# Fitting a nanobody to the strands of HutD

The nanobody in this study covered a largely hydrophobic surface on the histidine utilization protein HutD, formed by β-strands and a few adjoining loops. All structures and binding outcomes here came from a model, and none was measured.

Target sequence: MTAAPMAAIPDHSRGDTAPSTSMRIVRGAALAAAPWKNGGGVTREVAVHPPGAGFDNFVWRVSVADVERSGPFSRFAGVDRTLVLLAGAGMQIADARGMAQTSLTAPFAFVQFPGELAIDAALVDGPTRDLNIMLRRGLATSAVELWHGPGEHRLDADTVLVFCAEGPIELTDGEGAFVRLDTMDTLRVDGARAWHCTVTGGGSAVAIGIRGAC

Starting nanobody: QVQLVESGGGLVQAGDSLRLACAASGILFILQTVGWFRQAPGKEREYIARINWSGTQTYYADSVKGRYTISRDNAKNTAYLQMNSLKPEDTANYYCAAGGRLSDLDRPEAWAYWGQGTQVTVSS

In silico complex, binder last:
């Protein structure tokens, strides 16, 4: 900040370029495994915004967890969560009193809830793998969909994540760029304005379109 | 034990409005996507509408778009279907459903929990 004078700062950003689309692959094999301190599972962060953000200041965060033991969900004030079952027999989710339960047991079954909710997971039969989407309430929204097999898709969001749940997936974007995703790979598209792609191959992906609220 | 109980059905005349309720117990209602389906005699169960956990996203089948409104009250563990401008072809047993897989939510097979249904009959 200049200490100085009353001179107006010219606005040179008007009419420059629109933000460009960028695409990159986040390989599942390169994701850092973060074991939980209690030994109950492992989390791998797929993507976060802003870059390098931690739990105190992310706007949104996407991760994959391998849940190995029953136990309470961590609580995250001011965060809305989506949880998608990717693998395993699933879990029963109960409130702290055990009076009500919800099953997360079918392939790609999902729940959404406020991160403040006090709930416990009871694994049905062995470990699960879950996709976890966290959005800071009021700062971001998301649209989540499953892509299965060949198809054409169009999304318009600040960021699109195409998480490969069952690989391989081959896709070509609207500019002819070719991408191959194996299981646990993610295509990240920033500046996804009217982004479209053609998917070939028989795999499945969870596609996440994320928009900032401000 | 999970229960979904529909209420508010009945006999009405064409052009009337009706409000259905789906009261949930034994389930963590706030975690649920909630949907409405209907089934006329001799027909398959037809997707009508769904609403996300917070009530901020709603979706409708083309056959009812503009006439039906889905809503929810998480404090009461209840979802609602407001049906306006009813037609004889809306006559059906109406079911609420909860839970679901990420895709295929317009199909009955994607939903984990079902109510017993409430009958709506629209006379001309």
């Amino acid at each position: 900040m200049t200490a100085a004078p009353m001179a107006a700062i010219p606005d040179h950003s008007r009419g420059d370029t629109a933000p460009s689309t960028s695409m990159r692959i986040v390989r599942g094999a390169a994701l850092a495994a973060a074991p939980w301190k209690n030994g109950g599972g492992v989390t791998r962060e797929v993507a976060v915004h802003p870059p390098g953000a931690g739990f105190d200041n992310f706007v949104w965060r996407v991760s994959v967890a391998d849940v190995e033991r029953s136990g309470p969900f961590s609580r995250f004030a001011g965060v809305d969560r989506t949880l998608v079952l990717l693998a395993g027999a699933g879990m029963q989710i109960a409130d702290a009193r055990g009076m009500a339960q919800t099953s997360l047991t079918a392939p790609f079954a999902f729940v959404q809830f406020p991160g403040e909710l006090a709930i416990d997971a009871a694994l049905v039969d062995g470990p699960t793998r879950d996709l976890n989407i966290m959005l800071r309430r009021g700062l971001a929204t998301s649209a989540v969909e499953l892509w299965h097999g060949p198809g054409e898709h169009r999304l318009d969001a600040d960021t699109v994540l195409v998480f490969c749940a069952e690989g391989p997936i081959e896709l070509t974007d609207g500019e002819g760029a070719f991408v191959r995703l194996d299981t646990m790979d993610t295509l990240r598209v920033d500046g996804a304005r009217a982004w479209h792609c053609t998917v070939t191959g028989g795999g499945s992906a969870v596609a996440i379109g994320i928009r900032g609220a401000c | 034990q999970v229960q979904l109980v529909e209420s508010g059905g009945g006999l009405v005349q064409a052009g009337d409005s009706l409000r259905l309720a789906c009261a949930a117990s034994g389930i963590l209602f706030i975690l649920q996507t909630v949907g409405w389906f209907r089934q006329a005699p001799g027909k398959e169960r037809e997707y009508i509408a769904r609403i996300n956990w917070s009530g901020t996203q709603t979706y409708y089948a083309d056959s009812v778009k503009g006439r039906y409104t889905i809503s929810r009250d998480n404090a009461k563990n209840t979802a609602y279907l407001q049906m306006n401008s009813l037609k004889p072809e809306d006559t059906a047993n109406y079911y609420c459903a909860a839970g679901g897989r990420l895709s295929d939510l317009d199909r009955p097979e994607a939903w984990a929990y079902w109510g017993q249904g409430t009958q709506v009959t629209v006379s001309s």

Residues are numbered sequentially along each chain, without an antibody numbering scheme. At the start, the binder's CDR1 loop lay over target Ile93, Thr102 and Val111, CDR2 rested against target Phe113 and Pro114, and CDR3 reached target Phe108, Phe110 and Val144. Every substitution was made in the binder, on the best design so far.

## 1. Gln32Ser, Arg101Ile and Leu102Phe

With Gln32Ser, Arg101Ile and Leu102Phe adopted, the binder was predicted to bind far more loosely. Gln32 had hydrogen-bonded to target Thr102, Arg101 had rested on target Ala106, and Leu102 had nestled among target Val84, Phe108, Phe110 and Val144. The variant could not be placed reliably, and no single substitution could be blamed.

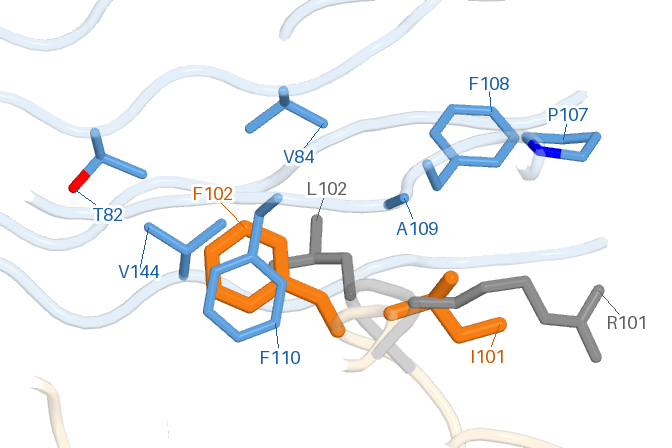
Leu102Phe and Arg101Ile near target Val84, Phe108 and Phe110, with old side chains gray, new ones orange and target residues blue. Here and below, any dashes link polar atoms that lie close in one sampled model; the text goes by what most predictions agree on, which may be fewer bonds.

## 2. Gly26Tyr, Leu28Arg and Tyr113Glu

By the model's reckoning, Gly26Tyr, Leu28Arg and Tyr113Glu made a much weaker binder. Gly26 and Tyr113 had only grazed HutD, whereas Leu28 had lain against target Ile93, Ala94, Asp95, Ala100 and Thr102. No dependable pose emerged. Putting a charge in that mostly nonpolar site was one plausible cause.

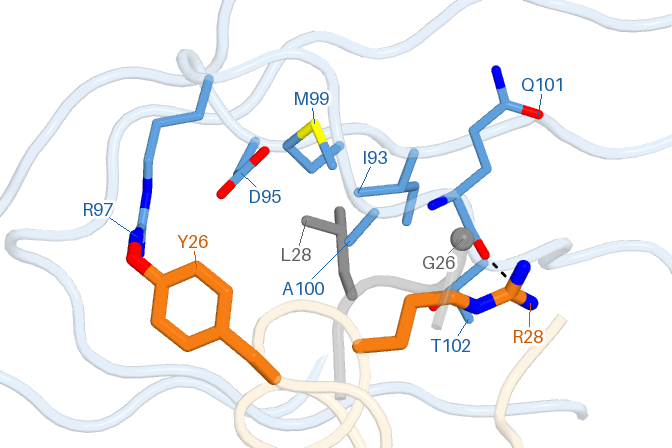
Leu28Arg and Gly26Tyr beside target Ile93, Asp95, Ala100 and Thr102.

## 3. Leu31Lys, Arg101Phe and Ser103Gly

Together, Leu31Lys, Arg101Phe and Ser103Gly sharply decreased predicted affinity. Leu31 had sat among target Ile93, Thr102, Val111 and Phe113, while Arg101 and Ser103 had been peripheral. The binding position became uncertain. Burying lysine's charge would be costly, though the other substitutions may have contributed.

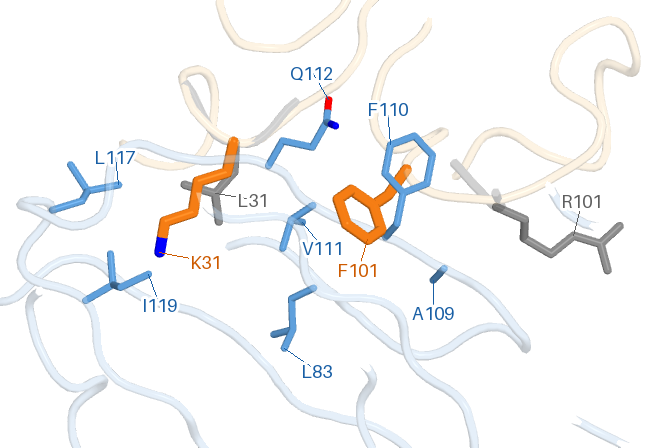
Arg101Phe and Leu31Lys, laid onto the earlier design's pose, near target Phe110, Val111 and Leu117.

## 4. Leu28Ala

In the Leu28Ala variant, the modelled interaction was greatly weakened, and no convincing complex formed. Alanine could still offer the backbone hydrogen bond to target Thr102, so the loss probably came from removing side-chain bulk against target Ile93, Ala94 and Ala100.

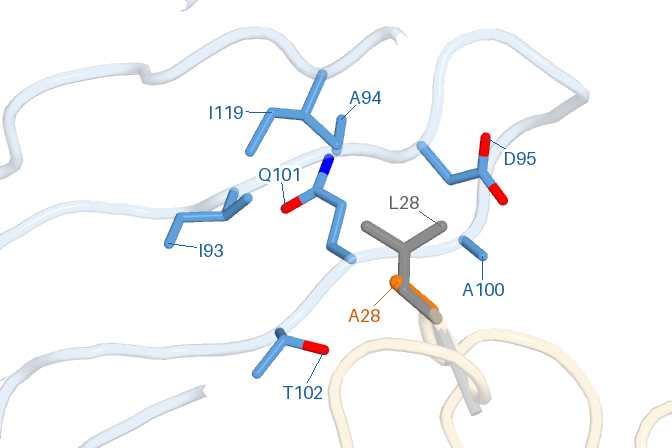
Leu28Ala beside target Ile93, Ala94, Ala100 and Thr102.

## 5. Ile27Tyr and Ser103Arg

With Ile27Tyr and Ser103Arg, affinity was expected to decrease. Tyr27, like isoleucine, only brushed target Ala100, Gln101 and Thr102. Arg103 gained contact with target Leu146 and His148, but binder Leu31 lost its contact with target Thr102. These changes did not clearly explain the decline.

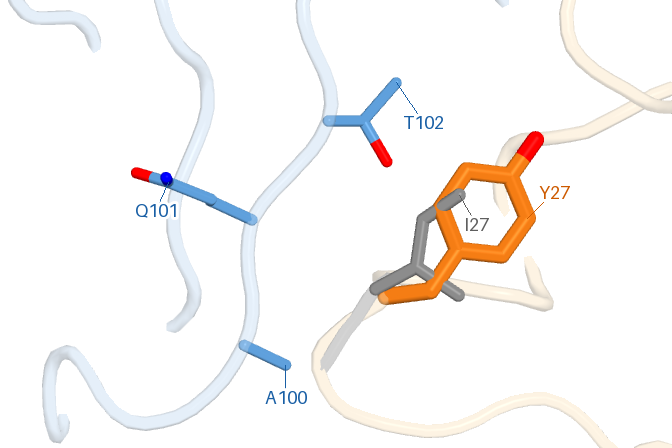
Ile27Tyr beside target Ala100, Gln101 and Thr102.

## 6. Leu31Phe

The model judged Leu31Phe strongly detrimental and found no trustworthy pose. Phenylalanine is hydrophobic like leucine, so shape was the likely problem: a broad, rigid ring may not have fitted between target Ile93, Val111 and Phe113.

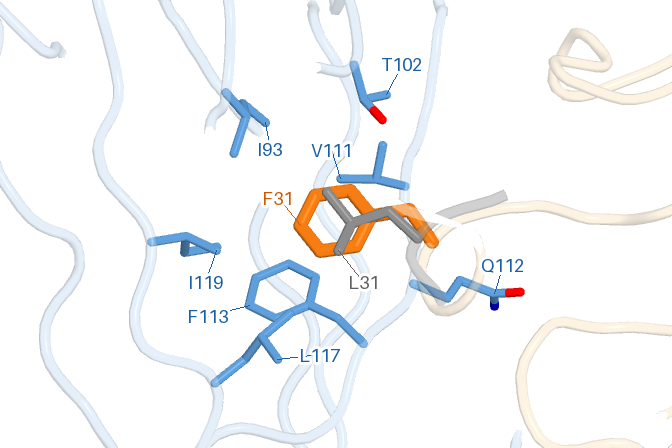
Leu31Phe among target Ile93, Val111 and Phe113.

## 7. Asn52Gly, Gln57Met and Tyr113Pro

Once Asn52Gly, Gln57Met and Tyr113Pro were introduced, predicted binding became far looser. The original residues had lightly touched target Gln112, Ser142 and Ser103, respectively, and their replacements made no lasting contact. Such small losses hardly explained the drop; glycine or proline may have disturbed the loop shapes.

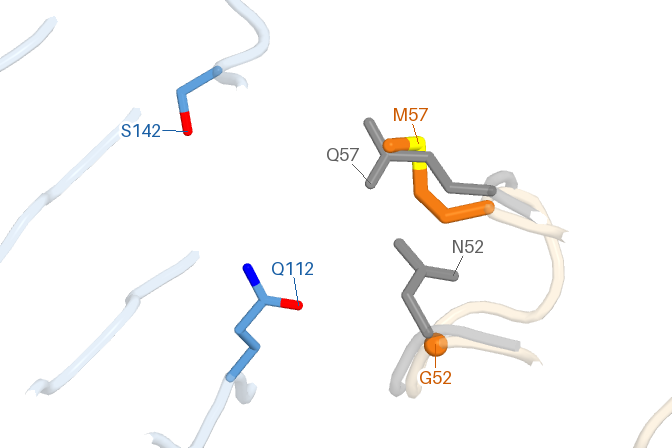
Gln57Met and Asn52Gly near target Gln112 and Ser142.

## 8. Leu28Tyr

The model rated Leu28Tyr about equal to the best design so far. Tyrosine gave up target Ile93, reached target Leu117 and Ile119, and added a backbone hydrogen bond with target Gln101, while binder Ile30 lost target Leu117. Gains and losses apparently balanced, and leucine was retained.

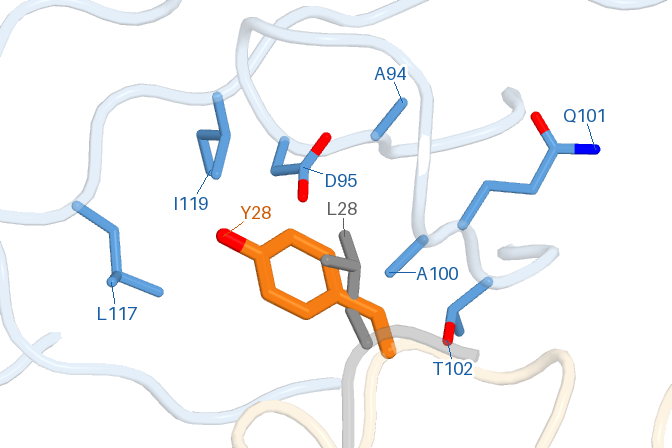
Leu28Tyr near target Gln101, Leu117 and Ile119.

## 9. Leu28His, Ser103Asn and Tyr113Arg

Leu28His, Ser103Asn and Tyr113Arg greatly reduced computed affinity, leaving the pose unresolved. Only Leu28 had been extensively engaged. Since tyrosine was tolerated there, a ring alone was an unlikely explanation; histidine's greater polarity or the CDR3 substitutions could have been responsible.

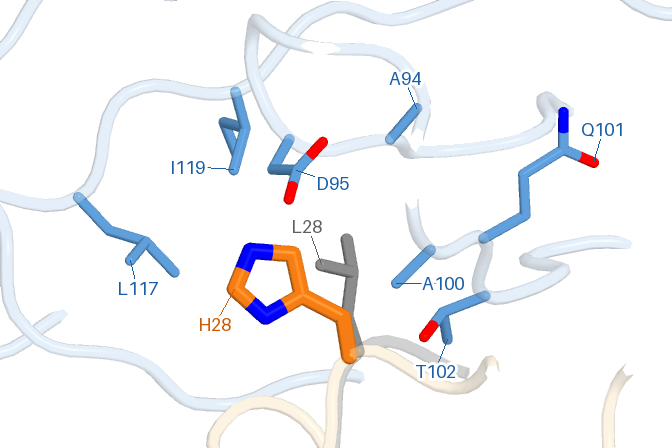
Leu28His beside target Ala94, Asp95 and Ala100.

## 10. Leu102Ser

In the Leu102Ser variant, the predicted interaction was severely weakened. Leucine had packed against target Val84, Phe108, Phe110, Val144 and Val206, and the model could not settle on a pose without it. Small, polar serine probably left too much of that hydrophobic patch uncovered.

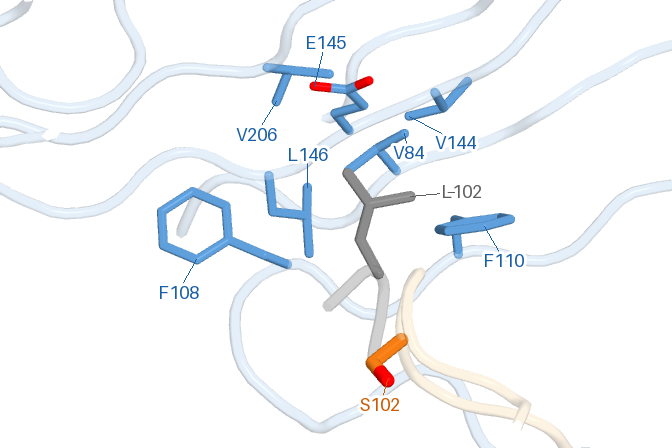
Leu102Ser among target Val84, Phe108, Phe110 and Val144.

## 11. Trp53His and Arg101Trp

With Trp53His and Arg101Trp, affinity was expected to fall steeply. Trp53 had spanned target Asp80, Gln112, Phe113 and Pro114, a surface that histidine's smaller ring might cover poorly. No reliable complex remained, however, and the added bulk at binder position 101 could also have mattered.

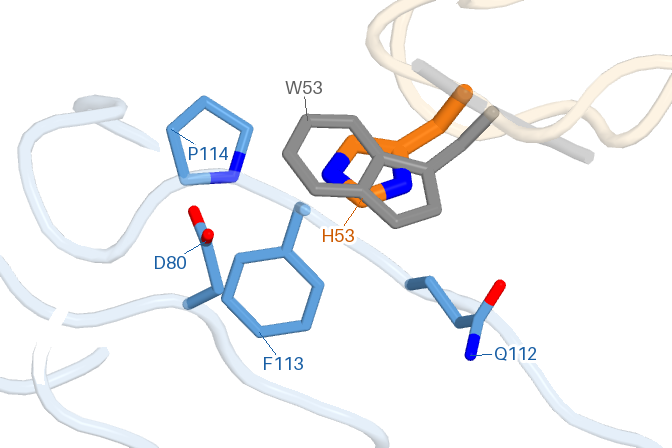
Trp53His against target Asp80, Gln112, Phe113 and Pro114.

## 12. Leu31Met and Arg101Asn

The model found Leu31Met with Arg101Asn beneficial, and this became the best design so far. Met31 kept target Ile93, Val111 and Phe113 and exchanged target Thr102 for Leu117, while Asn101 met target Ala109 instead of Ala106. Methionine's flexible, unbranched chain may have suited the pocket, but the gain belonged to the pair.

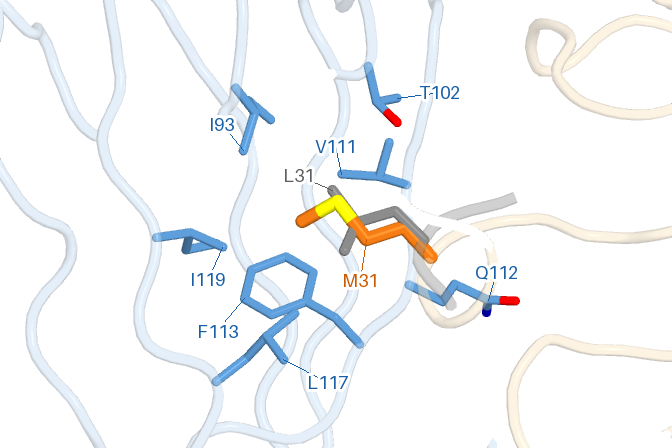
Leu31Met among target Ile93, Val111, Phe113 and Leu117.

## 13. Leu102Tyr

With Leu102Tyr in place, the binder was predicted to bind about as before. Tyrosine lay on target Ala109 and Phe110, losing leucine's reach to target Val84, Val144, Leu146 and Val206 and the backbone hydrogen bond with target Phe108. Binder Met31 gained target Thr102. A large ring apparently offered a workable alternative, but leucine stayed.

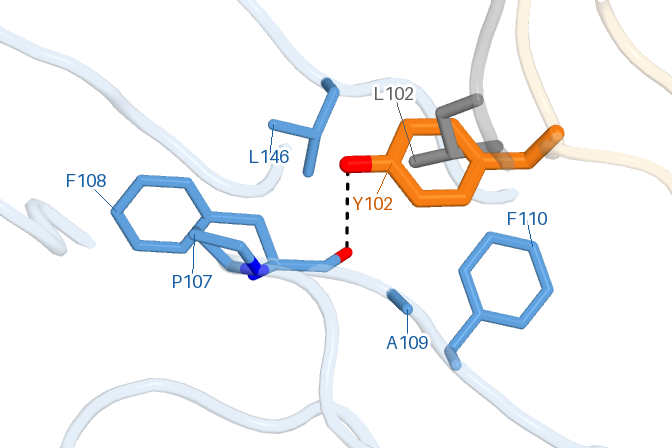
Leu102Tyr near target Phe108, Ala109 and Phe110, with the old binder laid onto the new pose.

## 14. Leu105Tyr

By the model's reckoning, Leu105Tyr bound about as well as the best design so far. Either residue only skimmed target Phe110, suggesting a tolerant edge position. Binder Met31 gained target Thr102, while binder Leu102 lost target Val206 and its backbone bond with target Phe108. The substitution was not kept.

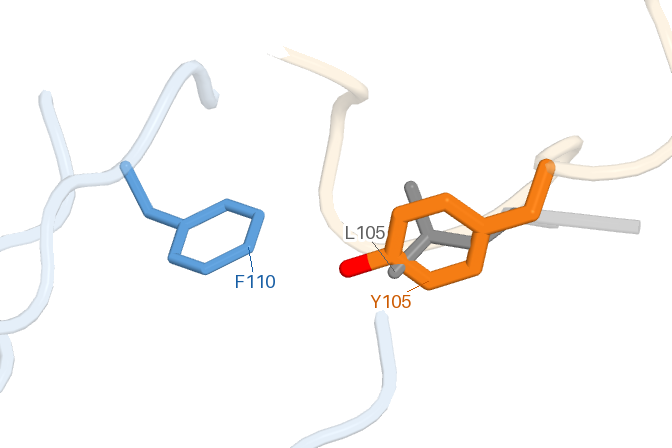
Leu105Tyr beside target Phe110.

## 15. Asn101Tyr

Asn101Tyr left predicted affinity essentially unaltered and was set aside. Tyrosine added target Ala106 to the existing Ala109 contact. Elsewhere, the shifts seen in design 14 recurred, and binder Leu28 gained a backbone bond with target Gln101. Extra contacts again brought no net benefit.

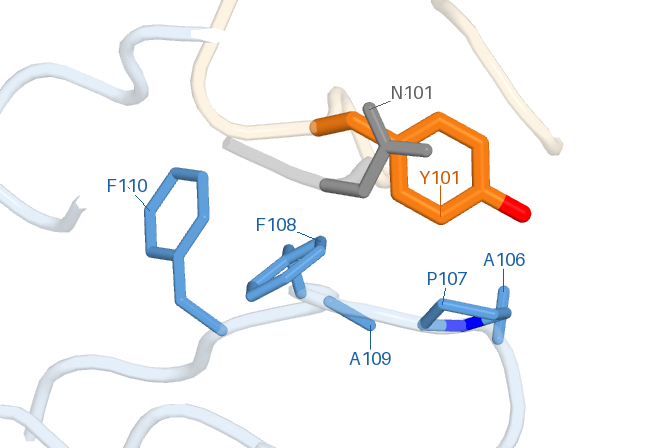
Asn101Tyr near target Ala106 and Ala109.

## 16. Gln32Asn

In the Gln32Asn variant, the modelled interaction was strengthened, and the substitution was carried forward. The shorter amide still hydrogen-bonded to target Thr102. Binder Leu28 and Met31 gained backbone hydrogen bonds with target Gln101 and Gln112, respectively, although binder Leu102 lost target Val206. Shortening the side chain may have let CDR1 settle closer to the strands.

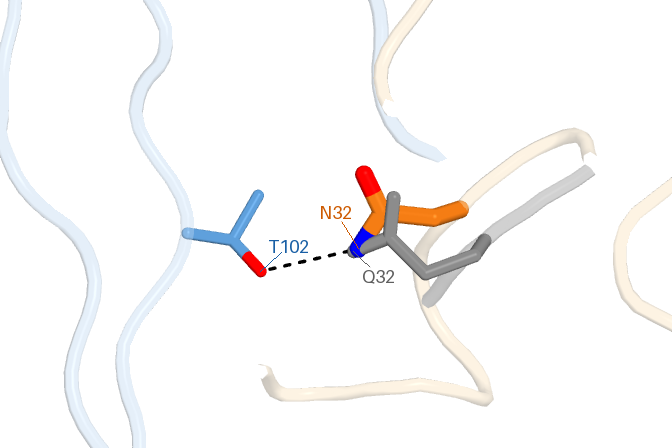
Gln32Asn beside target Thr102.

## 17. Met31Thr, Trp53Val and Ser103Glu

With Met31Thr, Trp53Val and Ser103Glu, affinity was expected to drop sharply, and no credible pose was found. Met31 and Trp53 had both contacted target Phe113 and its neighbours, so shrinking them probably removed substantial packing. The new charge at binder position 103, previously close to target Leu146, may also have hurt.

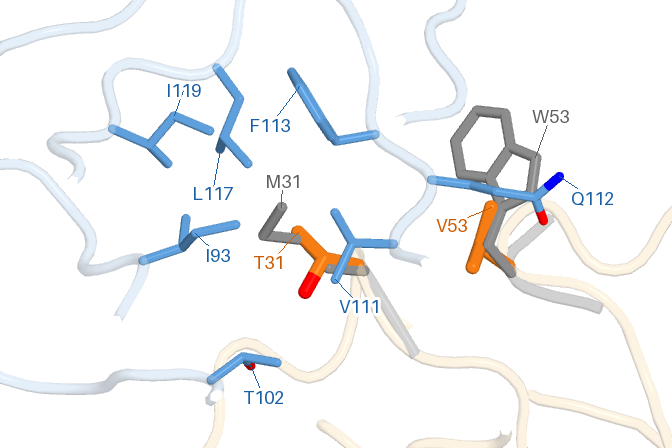
Met31Thr and Trp53Val near target Ile93, Val111 and Phe113.

## 18. Leu28Ile, Ser103Tyr and Ala112Phe

The model judged Leu28Ile, Ser103Tyr and Ala112Phe beneficial, and all were kept. Ile28 preserved leucine's contacts. Tyr103 packed against target Phe108 and Leu146, where serine had made little contact, and Phe112 reached target Ala106 and Ala109, where alanine had made no steady contact. Binder Gly100 gained a backbone bond with target Phe110, while binder Asn101 lost target Ala109. Wider aromatic coverage plausibly helped, though no substitution was tested alone.

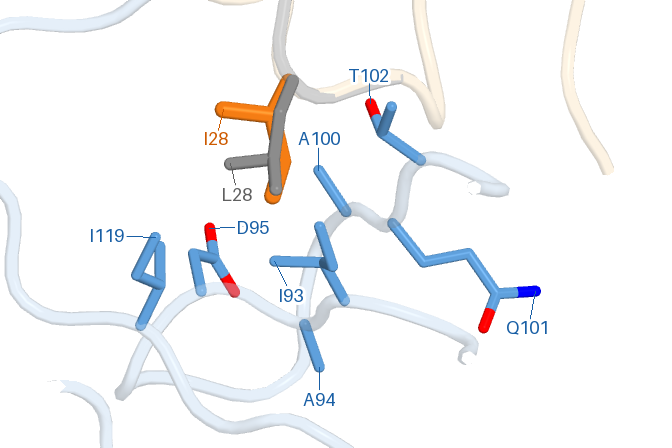
Leu28Ile beside target Ile93, Ala94, Ala100 and Thr102.

## What the predictions favor

Design 18 was the best overall, with a confidently modelled interface and far stronger predicted binding than the starting nanobody. It carried Leu28Ile, Leu31Met, Gln32Asn, Arg101Asn, Ser103Tyr and Ala112Phe.

Final nanobody: QVQLVESGGGLVQAGDSLRLACAASGIIFIMNTVGWFRQAPGKEREYIARINWSGTQTYYADSVKGRYTISRDNAKNTAYLQMNSLKPEDTANYYCAAGGNLYDLDRPEAWFYWGQGTQVTVSS

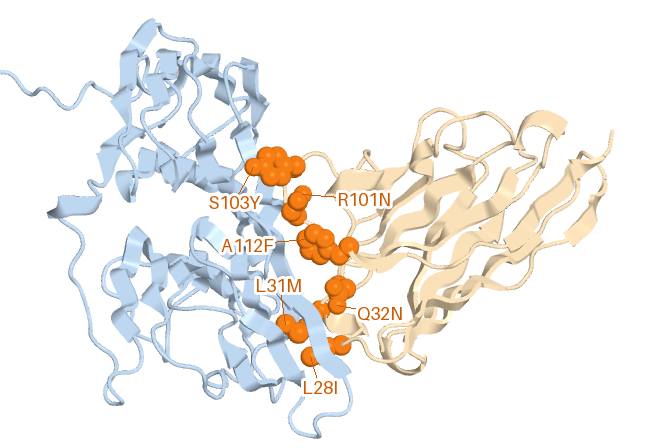
The whole final complex, with the target pale blue, the binder pale orange and side chains that differ from the start as orange spheres.

The predictions favored an interface carried by binder positions 28, 31, 53 and 102. Position 28 needed a sizeable, mostly nonpolar side chain, while position 31 suited leucine or methionine against target Ile93, Val111 and Phe113. Tryptophan remained at 53, although it was never replaced alone. Position 102 accepted leucine or tyrosine over target Phe110.

Around these anchors, the model preferred a short amide at binder position 32 to hydrogen-bond with target Thr102, and the best design added aromatic rings at 103 and 112. The clearest things to avoid were alanine at 28, phenylalanine at 31 and serine at 102. Charges at 28 or 31 also looked unfavorable, though they appeared only alongside other substitutions.